The surface this antibody Fv covers is mostly helical, mixing hydrophobic side chains with polar and charged ones, and it extends onto neighbouring strands and loops. It belongs to a MafI family immunity protein from Gammaproteobacteria.

Target sequence: MNNLIEALNAGKRRGYEERCEIDGASFLFQYAIKKQNNLYYTYFFSVEESQMDVIEDDENEEIQTFRSLDEALSYLINRGAIVEKFSAIKNTLPF

Starting antibody: VH: EVQLVQSGAEVKKPGSSVKVSCKASGYTFTGYLMHWVRQAPGQGLEWIGEILAYIDSTKYNQKFKDRATLTVDKSTSTAYMELSSLRSEDTAVYYCARLNTENKRLGFDVWGQGTLVTVSS VL: DIQMTQSPSSVSASVGDRVTITCKASQSIGNNLAWYQQKPGKSPKLLIYKASNLQSGVPSRFSDSGSGTDFTLTISSLQPEDFATYFCQQHNFYSTTFGGGTKVEIK

Here is the predicted structure of the unmutated complex.
């Protein structure tokens, strides 16, 4: 049932991206999580799509480290993640 | 339609326990945090704790951590809040509420109808 | 724990009045602040999420200003259906905390 836990314990990354319209503006959101060396690493990125041409480097990236899966997921949920959408990452992230 | 339907009112004696249920429908139950909140008569809202059904993860208000237990039954999309060692001060309406993260809306957008728990001798 | 201090505890107002309610956090919460309306015998209803965003179906006379520690809910022109109790709420990684509530009563 809980494919996320099994994938993370096997060293696999899980995540997703989506576009949302917020107050008339289109935003891109990217979420990822991995387990490495018994720590959980999270990746969060968000940008208004109209500003993608002016973004330099990885200014909007948040990478955090947690000792437990509970903390890592809670962090991403507080960034707007929906846990059921986590899957194998199809695109290249810095993660 | 997203709905949270709670179990009916309970009358309990001091020292006993109560278990309130909250059945969810209309959304993917395991993907969202479920929160429990109570409101004593004439008083404000008090957070009890939260549970993420996807991994059975719980967090509690420190005030309740020794007496409250949050659980889920994934097969019936039902959350439970059990409060033990009841006192008269635990008389309150108990609510379940979903934290909505769709379209990055971080608020309790759906609440159960509330369950009155009366603790009296 | 983050303490949420809400004031006033009650306000007496007439239809058409501008009503303001303040909420102060004991430490910065960024914009992780929500407002709820509750009528007697009913569950709370979400009005505003993330400090400035109106929930779907909420009239534009409701607004919030502030960030960090100091937030203000404003009802620009009070309507009969707005007589209720209002709660602010923070939700963060560790906990959820509500303000003590503000009862808006008919004058």
């Amino acid at each position: 049932m809980n494919n996320l836990i099994e994938a993370l314990n096997a060293g696999k990354r899980r995540g997703y991206e989506e576009r949302c319209e917020i107050d008339g503006a289109s935003f891109l959101f990217q979420y990822a999580i991995k387990k490495q060396n018994n720590l959980y690493y999270t990746y969060f990125f968000s940008v208004e799509e109209s500003q993608m041409d002016v973004i330099e480097d990885d200014e909007n990236e948040e990478i955090q480290t947690f000792r437990s899966l509970d903390e890592a997921l809670s962090y991403l949920i507080n960034r707007g993640a929906i846990v059921e959408k986590f899957s194998a990452i199809k695109n290249t992230l810095p993660f | 339609e997203v709905q949270l339907v709670q179990s009916g009112a309970e009358v309990k004696k001091p020292g006993s326990s109560v278990k309130v249920s909250c059945k969810a429908s209309g959304y993917t139950f395991t993907g969202y945090l479920m929160h429990w909140v109570r409101q004593a008569p004439g008083q404000g809202l008090e957070w009890i704790g939260e549970i993420l059904a996807y991994i059975d993860s719980t967090k509690y208000n420190q005030k309740f951590k020794d007496r409250a237990t949050l659980t889920v039954d994934k097969s019936t999309s039902t959350a439970y809040m059990e409060l033990s060692s009841l006192r008269s001060e635990d008389t309150a309406v108990y609510y379940c509420a979903r934290l909505n993260t769709e379209n990055k809306r971080l608020g309790f957008d759906v609440w159960g109808q509330g369950t009155l728990v009366t603790v009296s001798s | 724990d983050i303490q949420m201090t809400q004031s006033p505890s009650s306000v007496s107002a007439s239809v058409g009045d501008r009503v303001t309610i303040t909420c102060k956090a004991s430490q910065s919460i960024g914009n992780n602040l929500a407002w709820y309306q509750q009528k007697p015998g009913k569950s709370p209803k979400l009005l505003i999420y993330k400090a400035s965003n109106l929930q779907s179906g909420v009239p534009s006379r409701f607004s919030d200003s502030g960030s960090g520690t100091d937030f203000t809910l404003t009802i620009s022109s009070l309507q009969p259906e707005d007589f209720a109790t209002y709660f602010c709420q923070q939700h963060n990684f560790y906990s959820t905390t509500f303000g003590g509530g503000t009862k808006v009563e008919i004058k």

Every structure here is a prediction, and every effect is computed from the predicted interface rather than measured. Numbering is sequential along each chain. Antibody residues are marked heavy or light, and the incumbent is the best design so far.

## Light N32Y

Q: Is light N32Y a gain-of-affinity mutation?

A: Yes, predicted affinity improves, and this design becomes the incumbent. The asparagine in CDR-L1 has no stable partner, whereas tyrosine lies against target R79 and hydrogen-bonds to it. The longer aromatic side chain probably supplies the missing reach. Elsewhere, heavy L106 also meets R79, while heavy T101 loses a hydrogen bond to the backbone of target A81.

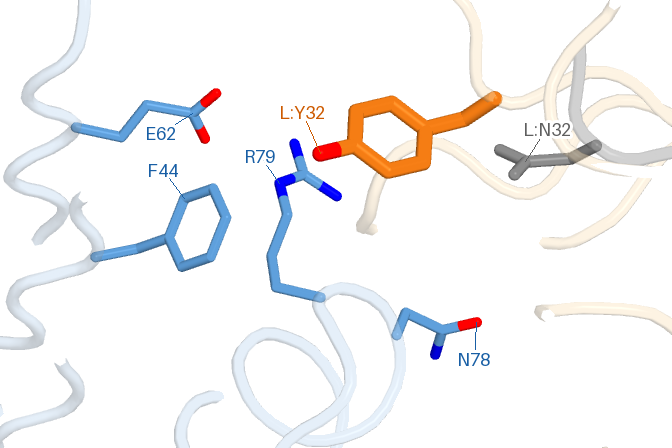
Light N32Y, with the old side chain gray, the new one orange, and target F44, E62, N78 and R79 blue. Only one of the repeated predictions is pictured each time, with dashes for its possible hydrogen bonds; the text counts only contacts that most of the models share.

## Light H91Y/Y94S

Q: Should we consider light H91Y/Y94S a downgrade from the incumbent?

A: No, it is a predicted upgrade, and both mutations carry forward. In CDR-L3, light 91 only grazes target N78 and R79, before and after. Light 94 trades a glancing touch on target Q64 and F66 for packing against E71 and a backbone hydrogen bond to S74. The light F93 backbone also gains a bond to target N78. The loop may sit better, but this design cannot tell us which mutation is responsible.

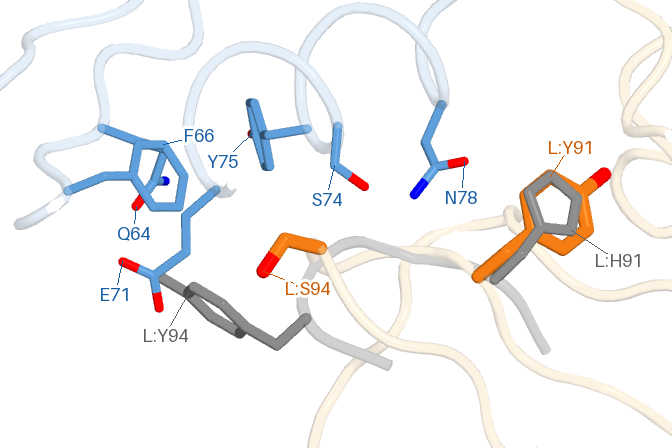
Light H91Y/Y94S beside target F66, E71, S74 and N78.

## Heavy T101S

Q: If you tried heavy T101S, what would you anticipate for binding?

A: A predicted decline. Both residues rest against target G80 from CDR-H3, so the local contacts leave this unexplained. Threonine's extra methyl group may help shape the loop.

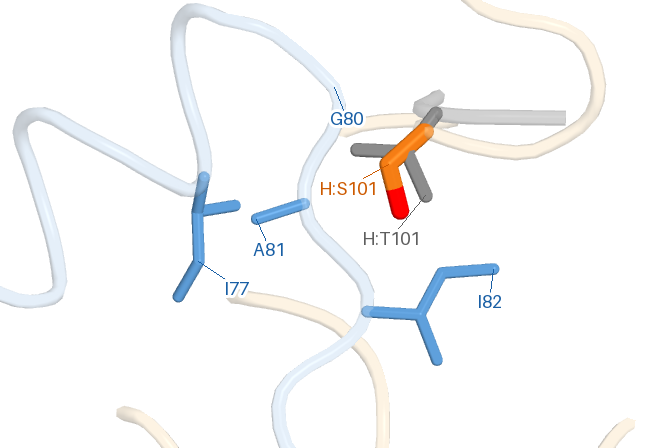
Heavy T101S near target I77, G80, A81 and I82.

## Heavy I55D/K104Q

Q: Does heavy I55D/K104Q gain affinity?

A: No, predicted affinity falls sharply, and the antibody can no longer be placed reliably. In the incumbent, heavy I55 touches the hydrophobic target residues M1 and L73. Heavy K104 lies along target C20, I22 and F29, forms a salt bridge with E18, and hydrogen-bonds to Y31 and the G80 backbone. Either adding charge at the first site or removing it at the second could be costly.

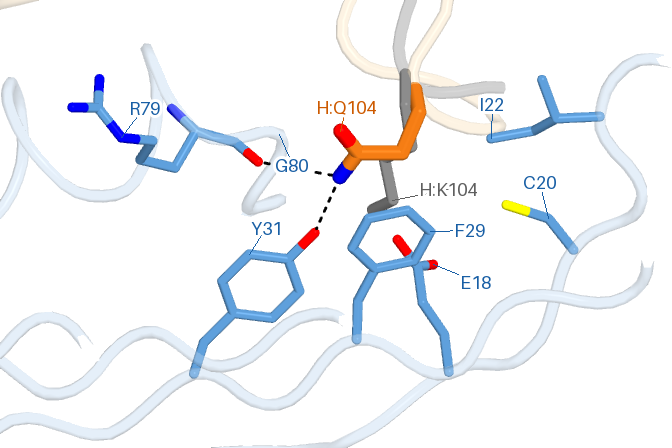
Heavy K104Q among target E18, F29, Y31 and G80.

## Heavy K104D/light Y91L

Q: Is heavy K104D/light Y91L a step down?

A: Yes, a large predicted one, with no trustworthy binding arrangement. Aspartate is short and would bring negative charge toward target E18, a likely penalty. The loss of the light Y91 ring near target N78 may also contribute.

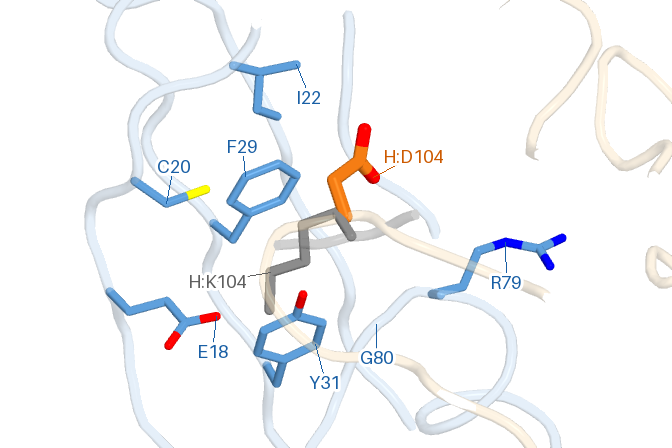
Heavy K104D among target E18, C20, I22 and Y31.

## Light N92D

Q: What would you expect from light N92D?

A: Essentially no change in predicted binding, so the incumbent stays. Hydrogen bonds from CDR-L3 to target R79 give way to a salt bridge. Charged groups are costly to pull out of water, which may offset the new attraction.

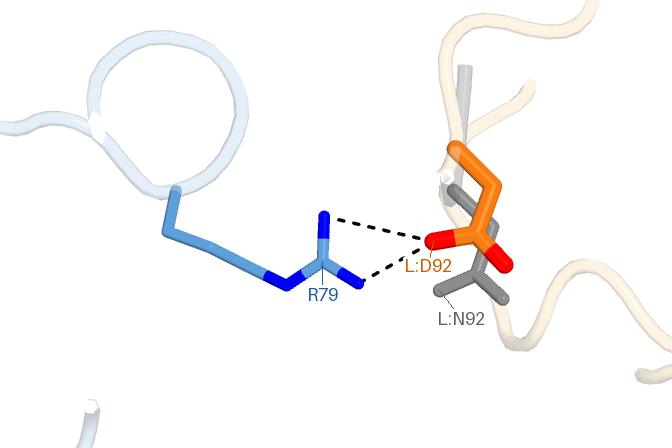
Light N92D beside target R79.

## Heavy L33F

Q: Does heavy L33F raise affinity?

A: No, it reduces predicted affinity. Leucine in CDR-H1 sits against target I77, and phenylalanine keeps that contact while adding S74. Heavy K59, however, loses its packing against target D70. Perhaps the bulkier ring disturbs the surrounding fit.

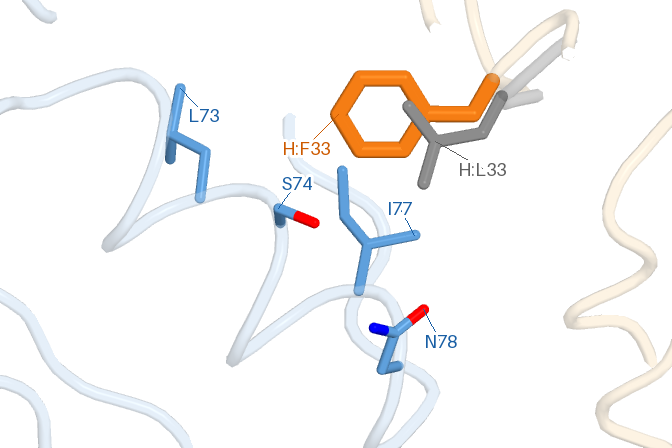
Heavy L33F facing target L73, S74, I77 and N78.

## Light Y91Q

Q: Should light Y91Q count as a downgrade?

A: Yes, it is modelled as one. Both side chains merely brush target N78 and R79, but the hydrogen bond from the light F93 backbone to N78 disappears. Tyrosine may therefore work indirectly, by supporting CDR-L3.

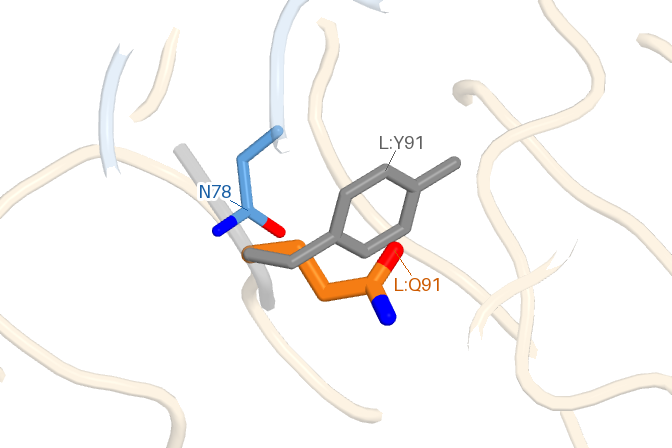
Light Y91Q beside target N78.

## Heavy Y54F

Q: What outcome would you anticipate for heavy Y54F?

A: About the same predicted binding, and the incumbent holds. From CDR-H2, either ring covers target M1, V83 and E84, suggesting that the tyrosine hydroxyl adds little.

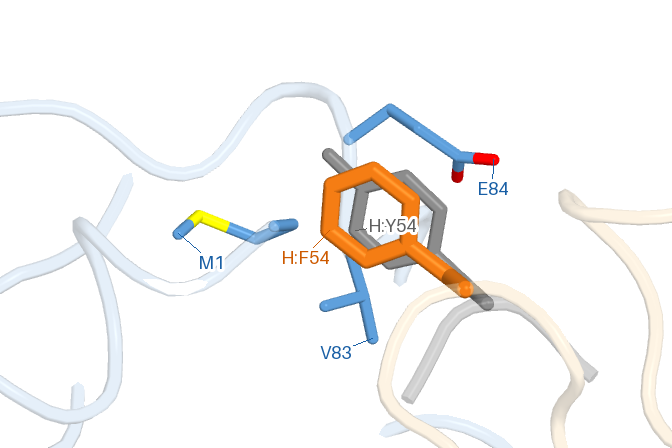
Heavy Y54F against target M1, V83 and E84.

## Heavy Y54K

Q: Is heavy Y54K a gain-of-affinity mutation?

A: No, computed affinity drops steeply. Lysine forms a salt bridge with target E84 but gives up the ring's contacts with M1 and V83. A charge pair apparently cannot replace that hydrophobic cover.

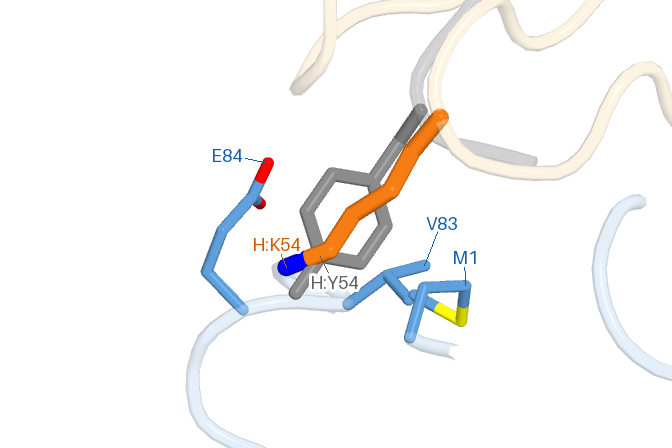
Heavy Y54K near target M1, V83 and E84.

## Heavy E50Y/S57T

Q: Would you call heavy E50Y/S57T a downgrade?

A: No, it is predicted to be a lateral move, and neither mutation is kept. Tyrosine retains glutamate's hydrogen bond to target S74, adding packing there and a bond to the D70 backbone. Threonine touches D70 but lacks serine's hydrogen bond to it, and light Y32 loses its bond to target R79. The gains and losses plausibly cancel.

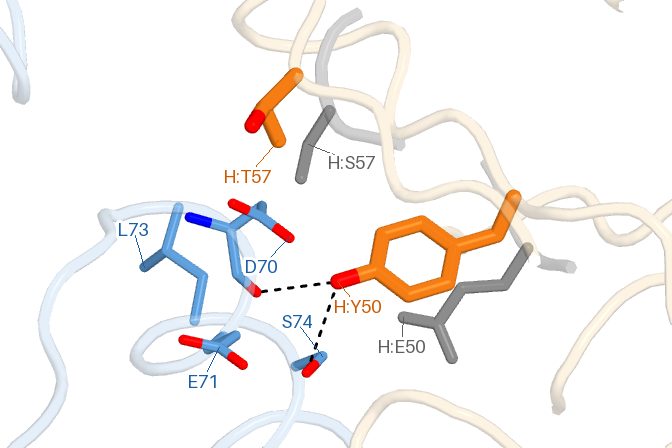
Heavy E50Y/S57T along target D70, E71, L73 and S74.

## Heavy L52I/S57Q

Q: How would you expect binding to respond to heavy L52I/S57Q?

A: It declines in the prediction. Isoleucine adds target L73 to leucine's contacts with I77 and V83, but heavy I55 loses L73. Glutamine leans on target L69 and D70 without serine's hydrogen bond. Either exchange could account for the decline.

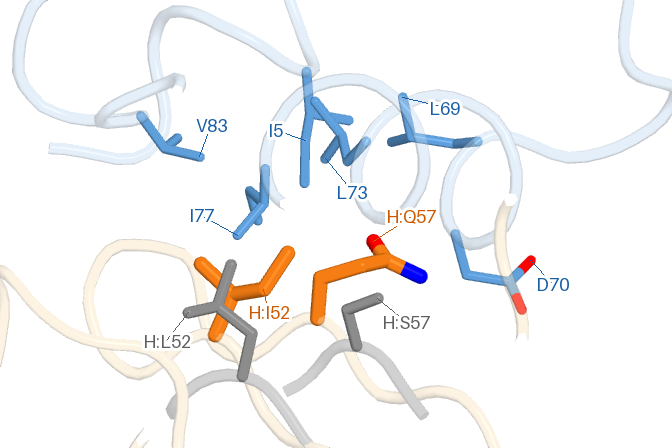
Heavy L52I/S57Q facing target L69, D70, L73, I77 and V83.

## Heavy K104G/light N92D

Q: Does heavy K104G/light N92D improve affinity?

A: No, predicted affinity is far lower, and no reliable complex emerges. Light N92D alone is roughly neutral, which points to heavy K104G. Glycine has no side chain to pair with target E18 or cover C20, I22 and F29, and it may also loosen CDR-H3.

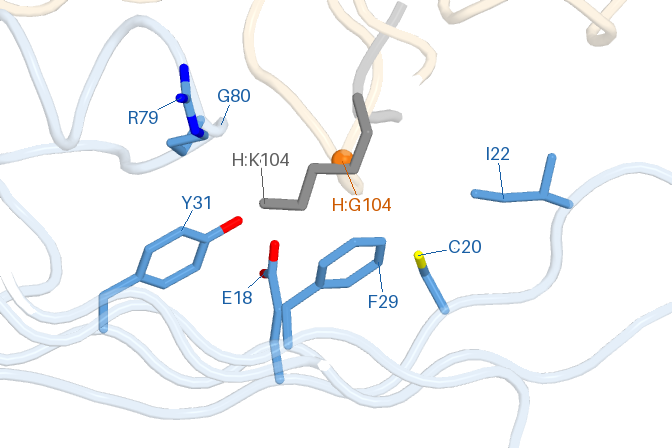
Heavy K104G with target E18, C20, I22 and F29.

## Light Y32E

Q: Is light Y32E a step back from the incumbent?

A: Yes, a large one in predicted binding. Tyrosine's packing and hydrogen bond with target R79 are lost, and glutamate only skims N78 and R79, forming no salt bridge. From this position, the arginine seems better served by a ring than by an opposite charge.

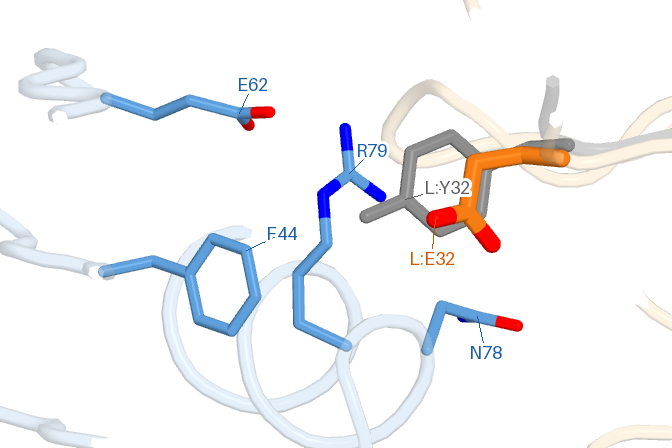
Light Y32E near target E62, N78 and R79.

## Heavy Y54M

Q: If you tried heavy Y54M, what would happen to binding?

A: It is predicted to weaken. Methionine keeps tyrosine's contacts with target V83 and E84 but loses M1. A flexible hydrophobic chain appears to replace the ring only in part, though better than lysine does.

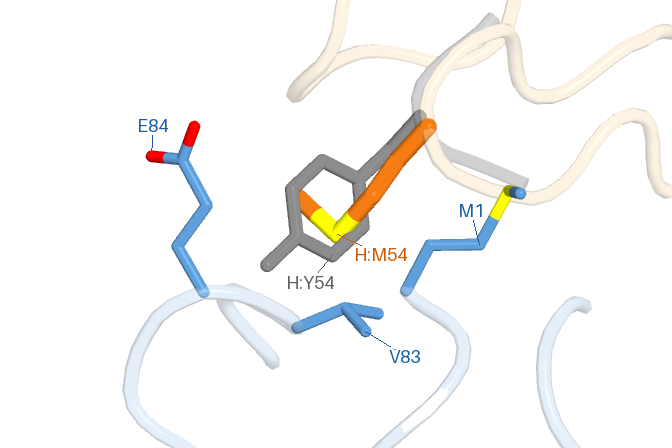
Heavy Y54M beside target M1, V83 and E84.

## Light F93H

Q: Does light F93H bring a gain in affinity?

A: No, predicted affinity is essentially unchanged, and phenylalanine stays. The backbone hydrogen bond to target N78 goes, leaving histidine without a lasting contact, while heavy K59 gains a bond to target S74. Losing the N78 bond is thus not always costly, so it may not fully explain light Y91Q.

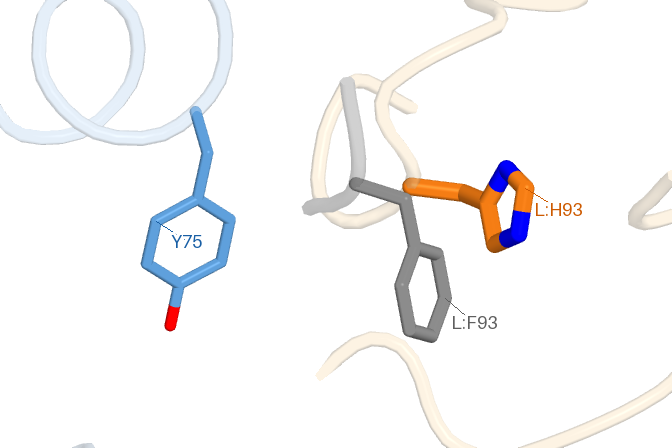
Light F93H beside target Y75.

## Heavy L99F

Q: Should we regard heavy L99F as a downgrade?

A: No, it is a predicted upgrade and becomes the incumbent. Leucine in CDR-H3 scarcely reaches target I77 and N78, whereas phenylalanine presses against both. The larger ring probably fills spare room beside the helix.

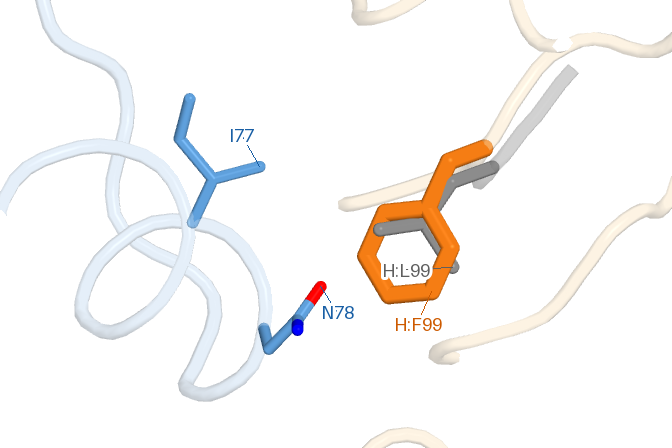
Heavy L99F facing target I77 and N78.

## Light S94Y

Q: What would you anticipate from light S94Y, which restores the starting residue?

A: Essentially no predicted change, so serine stays. Tyrosine keeps the contact with target E71 and the backbone hydrogen bond to S74, and adds F66. This suggests that light H91Y drives the earlier paired gain, although the background now includes heavy L99F.

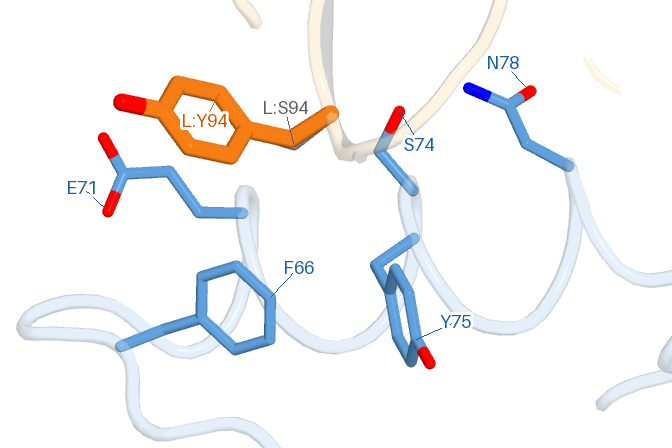
Light S94Y near target F66, E71 and S74.

## What this surface asks of a binder

The best design carries light N32Y/H91Y/Y94S and heavy L99F. It is predicted to bind far better than the starting antibody, through a confidently modelled interface.

Final sequence: VH: EVQLVQSGAEVKKPGSSVKVSCKASGYTFTGYLMHWVRQAPGQGLEWIGEILAYIDSTKYNQKFKDRATLTVDKSTSTAYMELSSLRSEDTAVYYCARFNTENKRLGFDVWGQGTLVTVSS VL: DIQMTQSPSSVSASVGDRVTITCKASQSIGNYLAWYQQKPGKSPKLLIYKASNLQSGVPSRFSDSGSGTDFTLTISSLQPEDFATYFCQQYNFSSTTFGGGTKVEIK

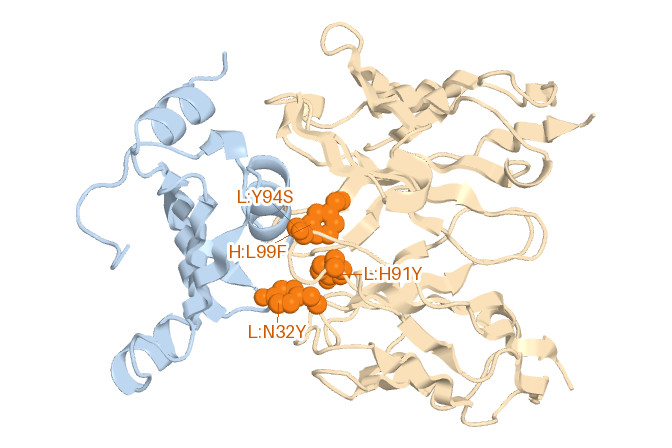
The final complex, with the target pale blue, the antibody pale orange, and the mutated side chains as orange spheres.

The predictions favor lysine at heavy 104, where a long chain crosses target C20, I22 and F29 and a charged tip meets E18. They favor aromatic rings at light 32 against target R79, at heavy 99 against target I77 and N78, and at heavy 54, where tyrosine or phenylalanine covers target V83 and E84. Tyrosine is also preferred at light 91, which in the final model lies against target N78 and makes a backbone hydrogen bond to it.

Around these, leucine fares better than phenylalanine at heavy 33, and threonine better than serine at heavy 101. Polar heavy E50, S57 and K59 line target D70, E71 and S74, while light 92, 93 and 94 each tolerate the alternative tried.

The predictions argue against removing the heavy 104 lysine, and against trading the rings at light 32 or heavy 54 for charged side chains, even where the target offers an opposite charge.